# Designing a Minibinder, One Change at a Time

The target is putative mannose-1-phosphate guanylyltransferase, shown here as a sequence that may be only one domain of the protein.

Target sequence: MGVKDLVVVETKDAVLVAHKDKVQQVKNIVAQLKKNNRTEYLQHREIFRPWGSHDTIAEGPRFQVKHVIVLPGHITAKQIHYHRTEHWIVVSGTAKVHLEDKTYLVSENESTYIPVGVPHAIENPGKIPLEIIEVRSGVYLEEDDVIRVPSSGVGY

Starting binder sequence: GRGFYLSKKLRAKVKDPDKFEDAMEDILEAAFDAYEELEKNGASEEEIEAAYDIYLEAAADVVDEYVDNPDDAEMFKKIIRIILGR

In silico complex, binder last:
Amino acid sequence: MGVKDLVVVETKDAVLVAHKDKVQQVKNIVAQLKKNNRTEYLQHREIFRPWGSHDTIAEGPRFQVKHVIVLPGHITAKQIHYHRTEHWIVVSGTAKVHLEDKTYLVSENESTYIPVGVPHAIENPGKIPLEIIEVRSGVYLEEDDVIRVPSSGVGY
Amino acid sequence: GRGFYLSKKLRAKVKDPDKFEDAMEDILEAAFDAYEELEKNGASEEEIEAAYDIYLEAAADVVDEYVDNPDDAEMFKKIIRIILGR
């Protein structure tokens, strides 16, 4: 194990060595650059729908994280995405997941995976608000990567 | 760009949510920068995963500092693990 104040990852061809002070210095520089742009990105992003709401809580080039609330007895529109996968983590309540031609329940503190190109929807069969964290992964996360499956529902 | 922002409901679960968001954004960006550099240098999947473990641990420490409720803390840690690809 290395010297105090040093974090080391051993590799065959590269050493990822991060002295705690150097890592903090890099973080400080990056944080300063982000603060110069942050006032433009502090706006409220929560979007309300008849079935509930969704809010973007993090994003980057290959991921987007959303906080989703589905009201009791409601269901989101069934959608297909061709360039991303999704993970759904149930925070509160019970989700009835519609995935292609099957349905199943996902309990509090459990998660489920939504593959690319599969029709999916989230239903709250319960009596309390369903709270889900949705993590999107992929190389193309633009909002136009959505195909709605006809079901007369309101889109996401 | 964009950073790490919490919804209104999730902000209520965190002490000093602005600082929490800043710290998480910094850690996630540092992690992705490290991954990109390792990939450029031909690092193995095991080596890249080990690097992500370092940043996952740093993020988990931040979660434990800012989130008192253990169920909420576990939720945040699950989110971060998925974002980092673990």

Every structure and outcome below is computed, not measured, and may not match how these proteins really bind.

## 1. Phe4His/Lys78Asn

What happens when binder Phe4, in the first strand, becomes histidine and Lys78, in the last helix, becomes asparagine? The first change swaps a greasy ring for a more polar one; the second removes a positive charge.

Prediction: the variant is less likely to bind, by the model. Neither the starting binder nor this variant settles into a placement on the target that can be trusted, so contacts cannot explain the drop. The starting design remains the current lead.

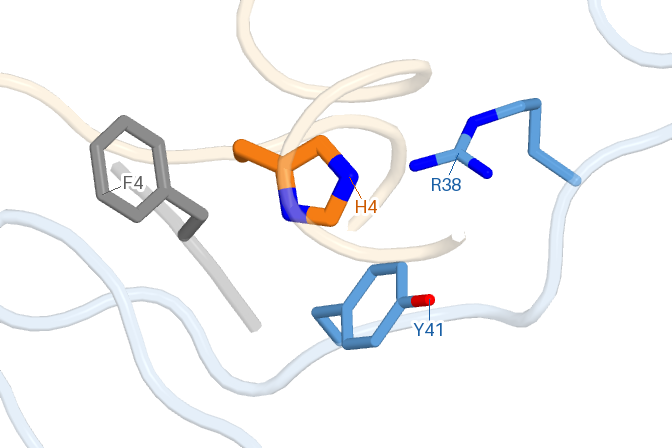
Close-up of Phe4His, with the old side chain in gray, the new one in orange and target residues Arg38 and Tyr41 in blue; the old binder is laid onto the new pose. The close-ups each come from a single predicted structure, whose polar contacts are dashed; a bond that most other predictions lack is treated as absent in the text.

## 2. Leu6Tyr/Glu29Gln/Ile79Tyr

Can the binder take tyrosine at Leu6, in a loop, and at Ile79, in the last helix, while Glu29 in helix 2 gives up its charge as glutamine?

Prediction: this variant comes out behind. The placement is again too uncertain to read contacts from, and with three changes made together, none can be singled out. The current lead stays.

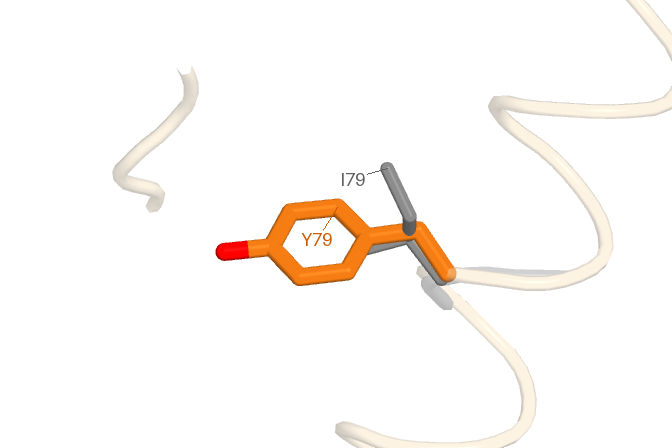
Close-up of Ile79Tyr, old side chain gray and new one orange, with the old binder laid onto the new pose and no target residue close enough to be drawn.

## 3. Arg2Lys/Lys78Tyr

How does the design respond if Arg2, near the start of the chain, becomes lysine, keeping its positive charge, while Lys78 in the last helix becomes an aromatic tyrosine?

Prediction: the pair is damaging, and the current lead is kept. There is still no dependable view of where either side chain sits against the target, so the reason stays open.

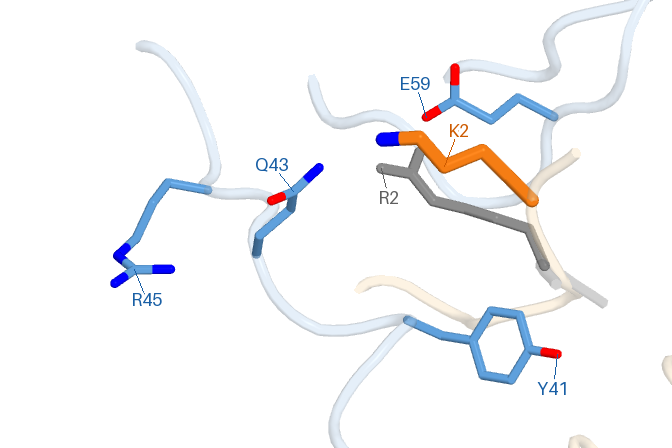
Close-up of Arg2Lys, with target residues Tyr41, Gln43, Arg45 and Glu59 drawn.

## 4. Lys9Arg/Lys13Arg/Ile82Phe

What if two lysines in helix 1, Lys9 and Lys13, become arginines, and Ile82 in the last helix becomes the larger, aromatic phenylalanine?

Prediction: the variant comes out far ahead and becomes the current lead. Contacts can now be read with some confidence. Binder Phe82 packs against target His87, Ile89, Ser111 and Val135, and its backbone hydrogen-bonds to Ser137. Arg9 rests against His67, and Arg13 forms a salt bridge with Glu131. Phenylalanine probably suits this largely nonpolar patch because it offers more greasy surface, but the three changes arrive together and the gain cannot be divided among them.

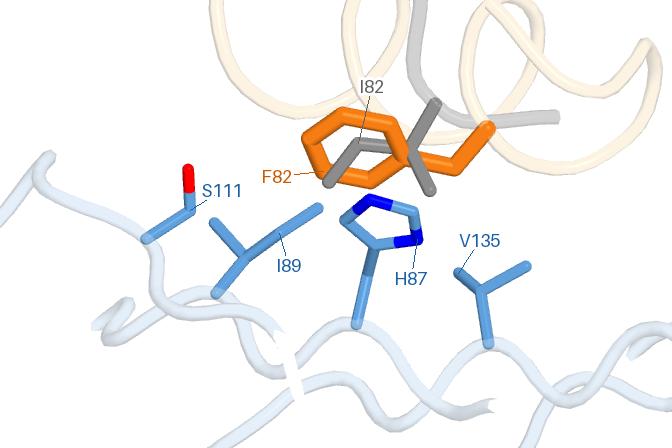
Close-up of Ile82Phe, with target residues His87, Ile89, Ser111 and Val135 drawn.

## 5. Glu25Arg

Does it matter if Glu25, in helix 2, reverses its charge by becoming arginine?

Prediction: the change is tolerated, with next to no difference overall, and the current lead is retained. Neither side chain holds a lasting contact with the target, which probably explains the indifference. The pose does move: binder Ser7 gains contact with His67, while Asp22 loses its salt bridge with Arg38, and Ile27 and Glu47 lose their contacts with Lys27 and Thr11.

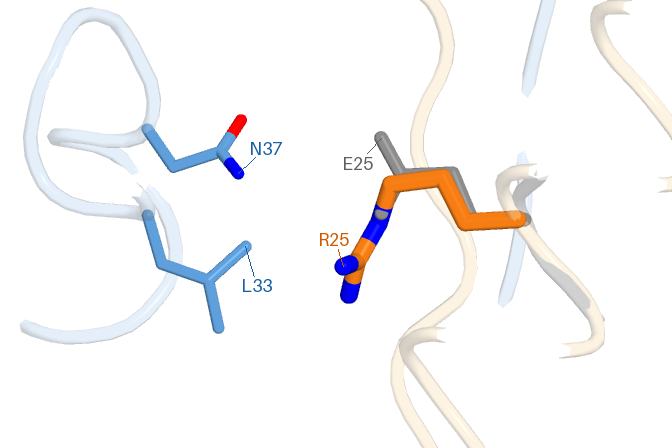
Close-up of Glu25Arg, with target residues Leu33 and Asn37 drawn and the old binder laid onto the new pose.

## 6. Leu6Phe/Gly42Ile

Two loop positions grow bulkier here: Leu6 becomes phenylalanine and Gly42 becomes isoleucine. How does the binder fare?

Prediction: it falls far behind, so the current lead stands. Residue 6 grazes target Ile57 both before and after, and residue 42 has no lasting contact in either case. The visible losses lie elsewhere, as the pose shifts: Gly3 no longer pairs backbone to backbone with Glu59, Glu29 loses its salt bridge with Lys34, and Ile27 leaves Lys27. The added bulk may disturb the placement, but the contacts do not show which change is responsible.

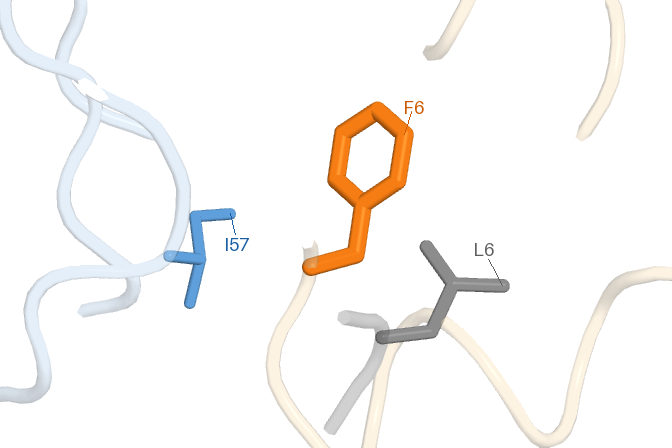
Close-up of Leu6Phe, with target residue Ile57 drawn.

## 7. Leu10Lys

What does a positive charge do at position 10, where helix 1 carries a leucine?

Prediction: the change is strongly damaging, and the current lead holds. Leu10 packs against target His67; Lys10 has no placement that can be trusted. Since this is the only change, the loss belongs to it. A likely reason is that a charged side chain is a poor substitute for a greasy one in this contact.

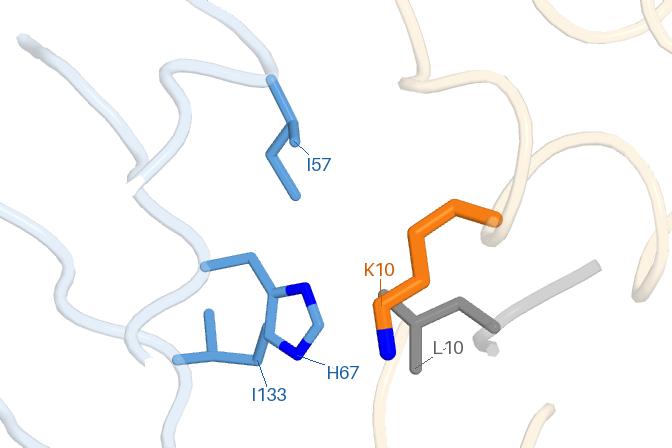
Close-up of Leu10Lys, with target residues Ile57, His67 and Ile133 drawn.

## 8. Arg2Val

Position 2, in the loop before the first strand, returns with a different replacement: arginine becomes valine, small and uncharged. Is that useful?

Prediction: it is advantageous, and Arg2Val joins the current lead. Arg2 sits near target Lys34, which has the same charge; Val2 packs against Phe63 instead. Trading a probable repulsion for a greasy contact plausibly helps. The gain comes despite a shifted pose that costs Ile27 its contact with Lys27, Glu29 its salt bridge with Lys34, and Phe82 its backbone hydrogen bond to Ser137.

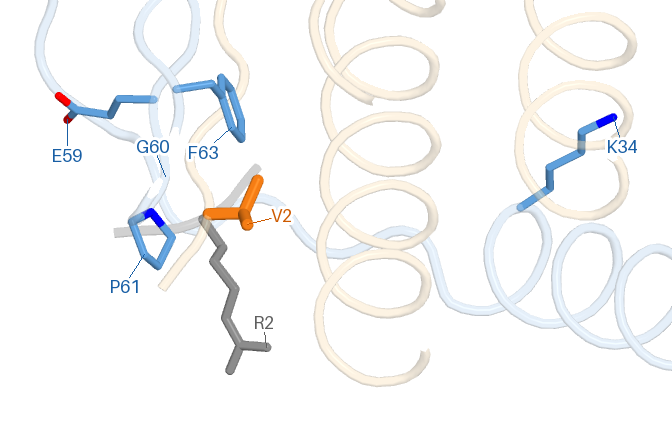
Close-up of Arg2Val, with target residues Lys34, Glu59, Gly60, Pro61 and Phe63 drawn.

## 9. Asp71Lys/Ile79Leu

In the last helix, Asp71 switches from negative to positive as lysine, and Ile79 becomes leucine, a greasy side chain of the same size but a different shape. Do they help together?

Prediction: the variant comes out ahead and becomes the current lead. Leu79 keeps the contact with target Ile133 and adds Val65, while nearby Met75 also reaches Ile133. At position 71, the contact with Asn109 thins. The wider greasy contact may account for the gain, though the two changes are not tested apart. Arg9 loses its packing against Glu131.

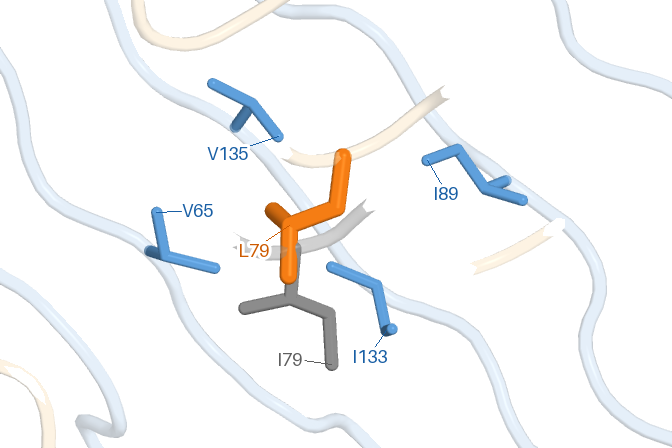
Close-up of Ile79Leu, with target residues Val65, Ile89, Ile133 and Val135 drawn.

## 10. Leu10Gln/Ile83Leu

Would a polar but uncharged glutamine do at position 10 in helix 1, alongside a swap of Ile83 for leucine in the last helix?

Prediction: the variant is much less likely to bind, by the model, and the current lead is unchanged. Leu10 packs against target His67 and Ile133, and Ile83 against Phe63 and Val65; neither replacement has a dependable placement. Losing the greasy side chain at position 10 is a plausible cause, but Ile83Leu could share the blame.

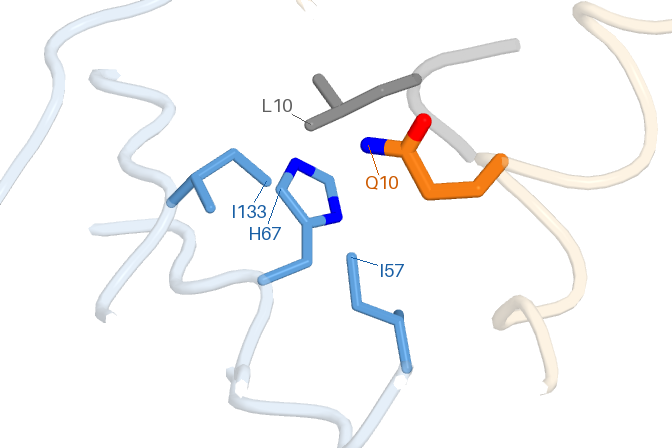
Close-up of Leu10Gln, with target residues Ile57, His67 and Ile133 drawn.

## 11. Arg9Tyr

Can helix 1 do without the charge at position 9, if Arg9 becomes tyrosine?

Prediction: the result is practically level, so the current lead is kept. Both side chains pack against target His67, but tyrosine gives up arginine's salt bridge with Glu131. Elsewhere, Asp26 gains a salt bridge with Lys27 and the backbone of Lys71 a hydrogen bond to Asn109, while Asp18 loses its salt bridge with Arg38, Tyr5 its contact with Lys34 and Lys78 its contact with Ile89. The shared contact with His67 may be what keeps the two so close.

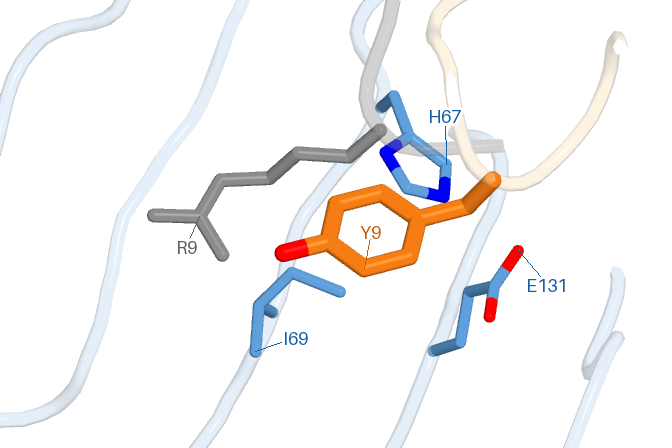
Close-up of Arg9Tyr, with target residues His67, Ile69 and Glu131 drawn.

## 12. Phe4Trp/Glu21Ala

What follows when Phe4, in the first strand, becomes the larger tryptophan and Glu21, in helix 2, is cut back to alanine?

Prediction: the pair is severely damaging, and the current lead remains. Trp4 still packs against target Ala58, as Phe4 does. Ala21, however, cannot keep Glu21's salt bridge with Arg38. The pose shifts too: Tyr5 gains contacts with Ile57 and Glu59 but loses Lys34 and its backbone hydrogen bond to Arg45, and Lys78 leaves Ile89. The lost charge pairing is a reasonable suspect, not a proven one.

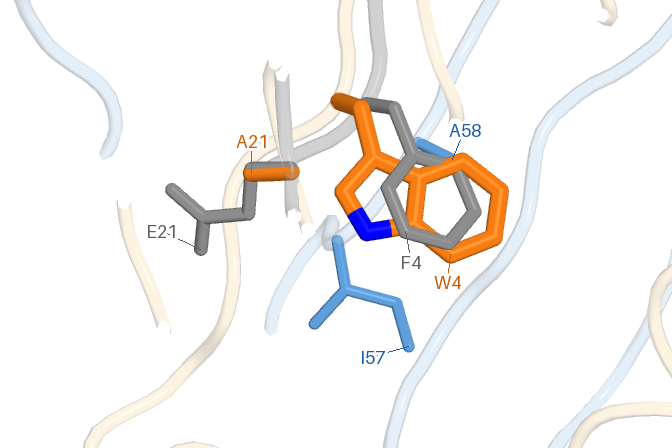
Close-up of Phe4Trp/Glu21Ala, with target residues Ile57 and Ala58 drawn and the old binder laid onto the new pose.

## 13. Phe82Asn

How much rests on the aromatic ring at position 82 in the last helix, if asparagine takes its place?

Prediction: the variant drops far behind, leaving the current lead in place. Phe82 packs against target His87, Ile89, Ser111 and Val135, whereas Asn82 has no trustworthy placement. With nothing else changed, the loss is due to this substitution, probably because a small polar side chain cannot replace the ring's greasy surface.

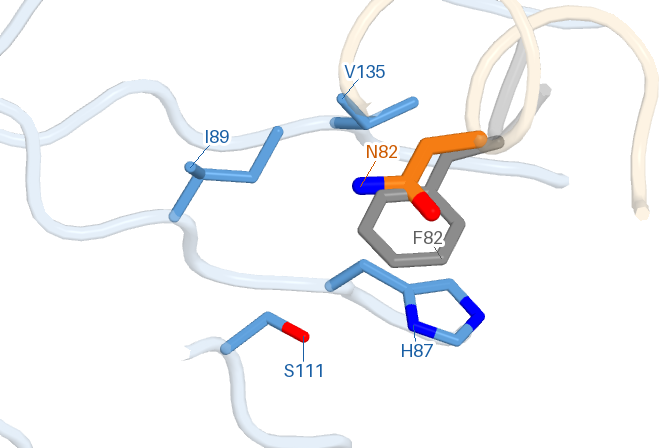
Close-up of Phe82Asn, with target residues His87, Ile89, Ser111 and Val135 drawn and the variant laid onto the earlier design's pose.

## 14. Lys78Met

Lys78, in the last helix, now gives up its charge for methionine, long, flexible and greasy. What does that do?

Prediction: the change is advantageous, and Lys78Met enters the current lead. Lys78 packs against target Ile89 and its side chain hydrogen-bonds to the backbone of Asn109. Met78 loses that bond but packs against both residues, a trade that may favor an uncharged side chain beside Ile89. The backbone of Lys71 also gains a hydrogen bond to Asn109, while Tyr5 loses its contact with Lys34.

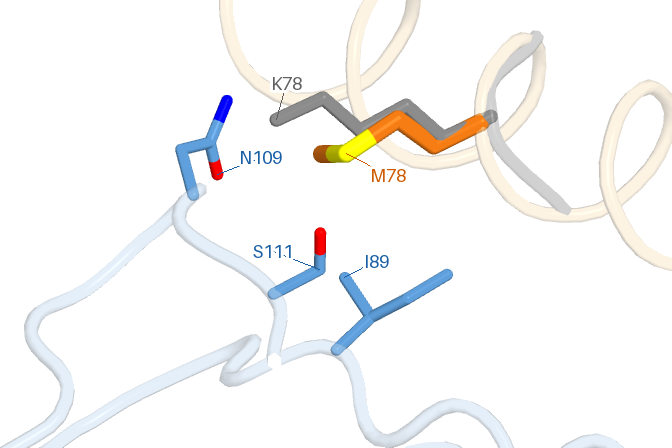
Close-up of Lys78Met, with target residues Ile89, Asn109 and Ser111 drawn and the old binder laid onto the new pose.

## 15. Phe4Leu/Leu10Gly/Glu21Met

Three changes come at once: Phe4 in the first strand becomes leucine, Leu10 in helix 1 shrinks to glycine, and Glu21 in helix 2 becomes uncharged methionine. Does the interface survive?

Prediction: this variant comes out far behind, and the current lead stays. The lead has Phe4 against target Ala58, Leu10 against His67 and Ile133, and Glu21 in a salt bridge with Arg38. None of the replacements has a reliable placement. Glycine has no side chain with which to replace leucine's contacts, but the damage cannot be apportioned.

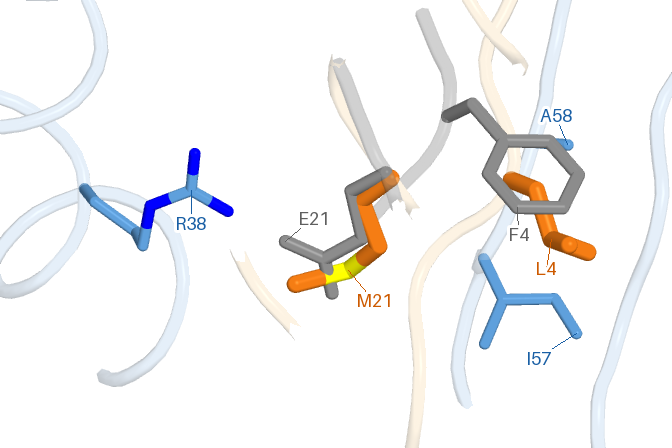
Close-up of Phe4Leu/Glu21Met, with target residues Arg38, Ile57 and Ala58 drawn and the variant laid onto the earlier design's pose.

## 16. Tyr55Val

Does trimming Tyr55, in helix 3, to the smaller valine make a difference?

Prediction: the variant is less likely to bind, by the model, and the current lead is kept. Neither side chain has a lasting contact with the target, so the interface offers no explanation.

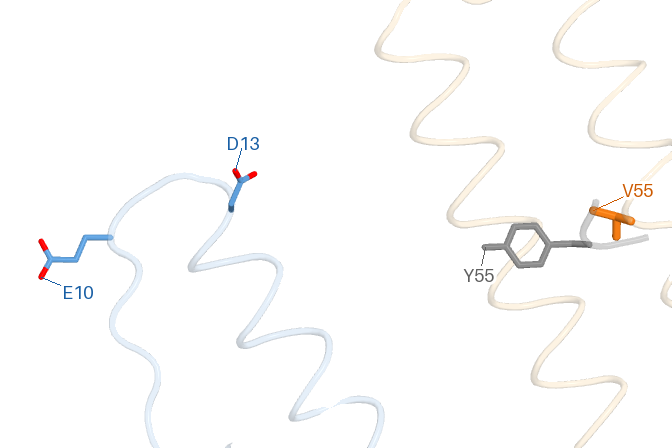
Close-up of Tyr55Val, with target residues Glu10 and Asp13 drawn.

## The best design and what this target wants

The overall best is the lead set by Lys78Met, which also carries Lys9Arg, Lys13Arg, Ile82Phe, Arg2Val, Asp71Lys and Ile79Leu. It is predicted to be far ahead of the starting binder.

Final binder sequence: GVGFYLSKRLRARVKDPDKFEDAMEDILEAAFDAYEELEKNGASEEEIEAAYDIYLEAAADVVDEYVDNPKDAEMFKMLIRFILGR

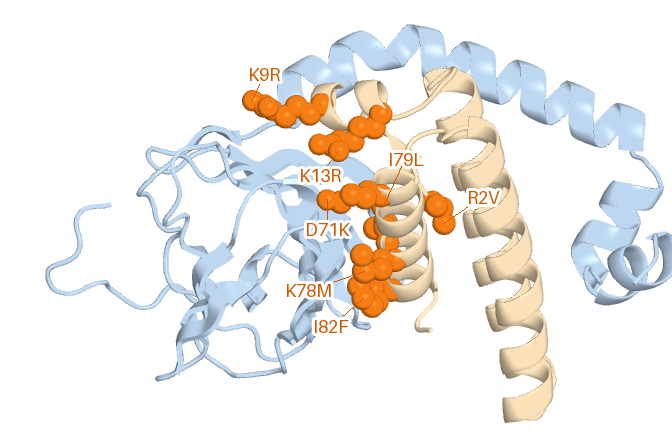
The whole final complex, with the target in pale blue, the binder in pale orange and the side chains that differ from the start as orange spheres.

The predictions favor a greasy face on the binder's last helix. Position 82 wants a large aromatic side chain against target His87, Ile89, Ser111 and Val135; asparagine there is badly damaging. Position 78 favors methionine against Ile89 and Asn109. Leucine at 79 looks suitable against Val65 and Ile133, though it arrives with Asp71Lys. Ile83 covers Phe63 and Val65 and is best left alone, since its one replacement is tested only in company.

In helix 1, position 10 calls for leucine against His67 and Ile133. Lysine fails there on its own, and glutamine and glycine fail in combinations. Position 9 is more forgiving: arginine and tyrosine come out level. At position 2, small, uncharged valine against Phe63 is preferred to arginine near Lys34.

Charge appears useful where it meets its opposite. Glu21 pairs with Arg38, and both variants that remove it fall far behind, though never as the only change. Phe4, against Ala58, is likewise safest kept: histidine, tryptophan and leucine all appear in losing combinations. The first strand also pairs through its backbone, Gly3 with Glu59 and Tyr5 with Ile57, so its placement deserves protection.

What to avoid, then, is a polar or charged side chain at positions 10 and 82, and a positive charge at position 2. Distance from the target is no guarantee of freedom either: Glu25Arg is tolerated, but Tyr55Val is not.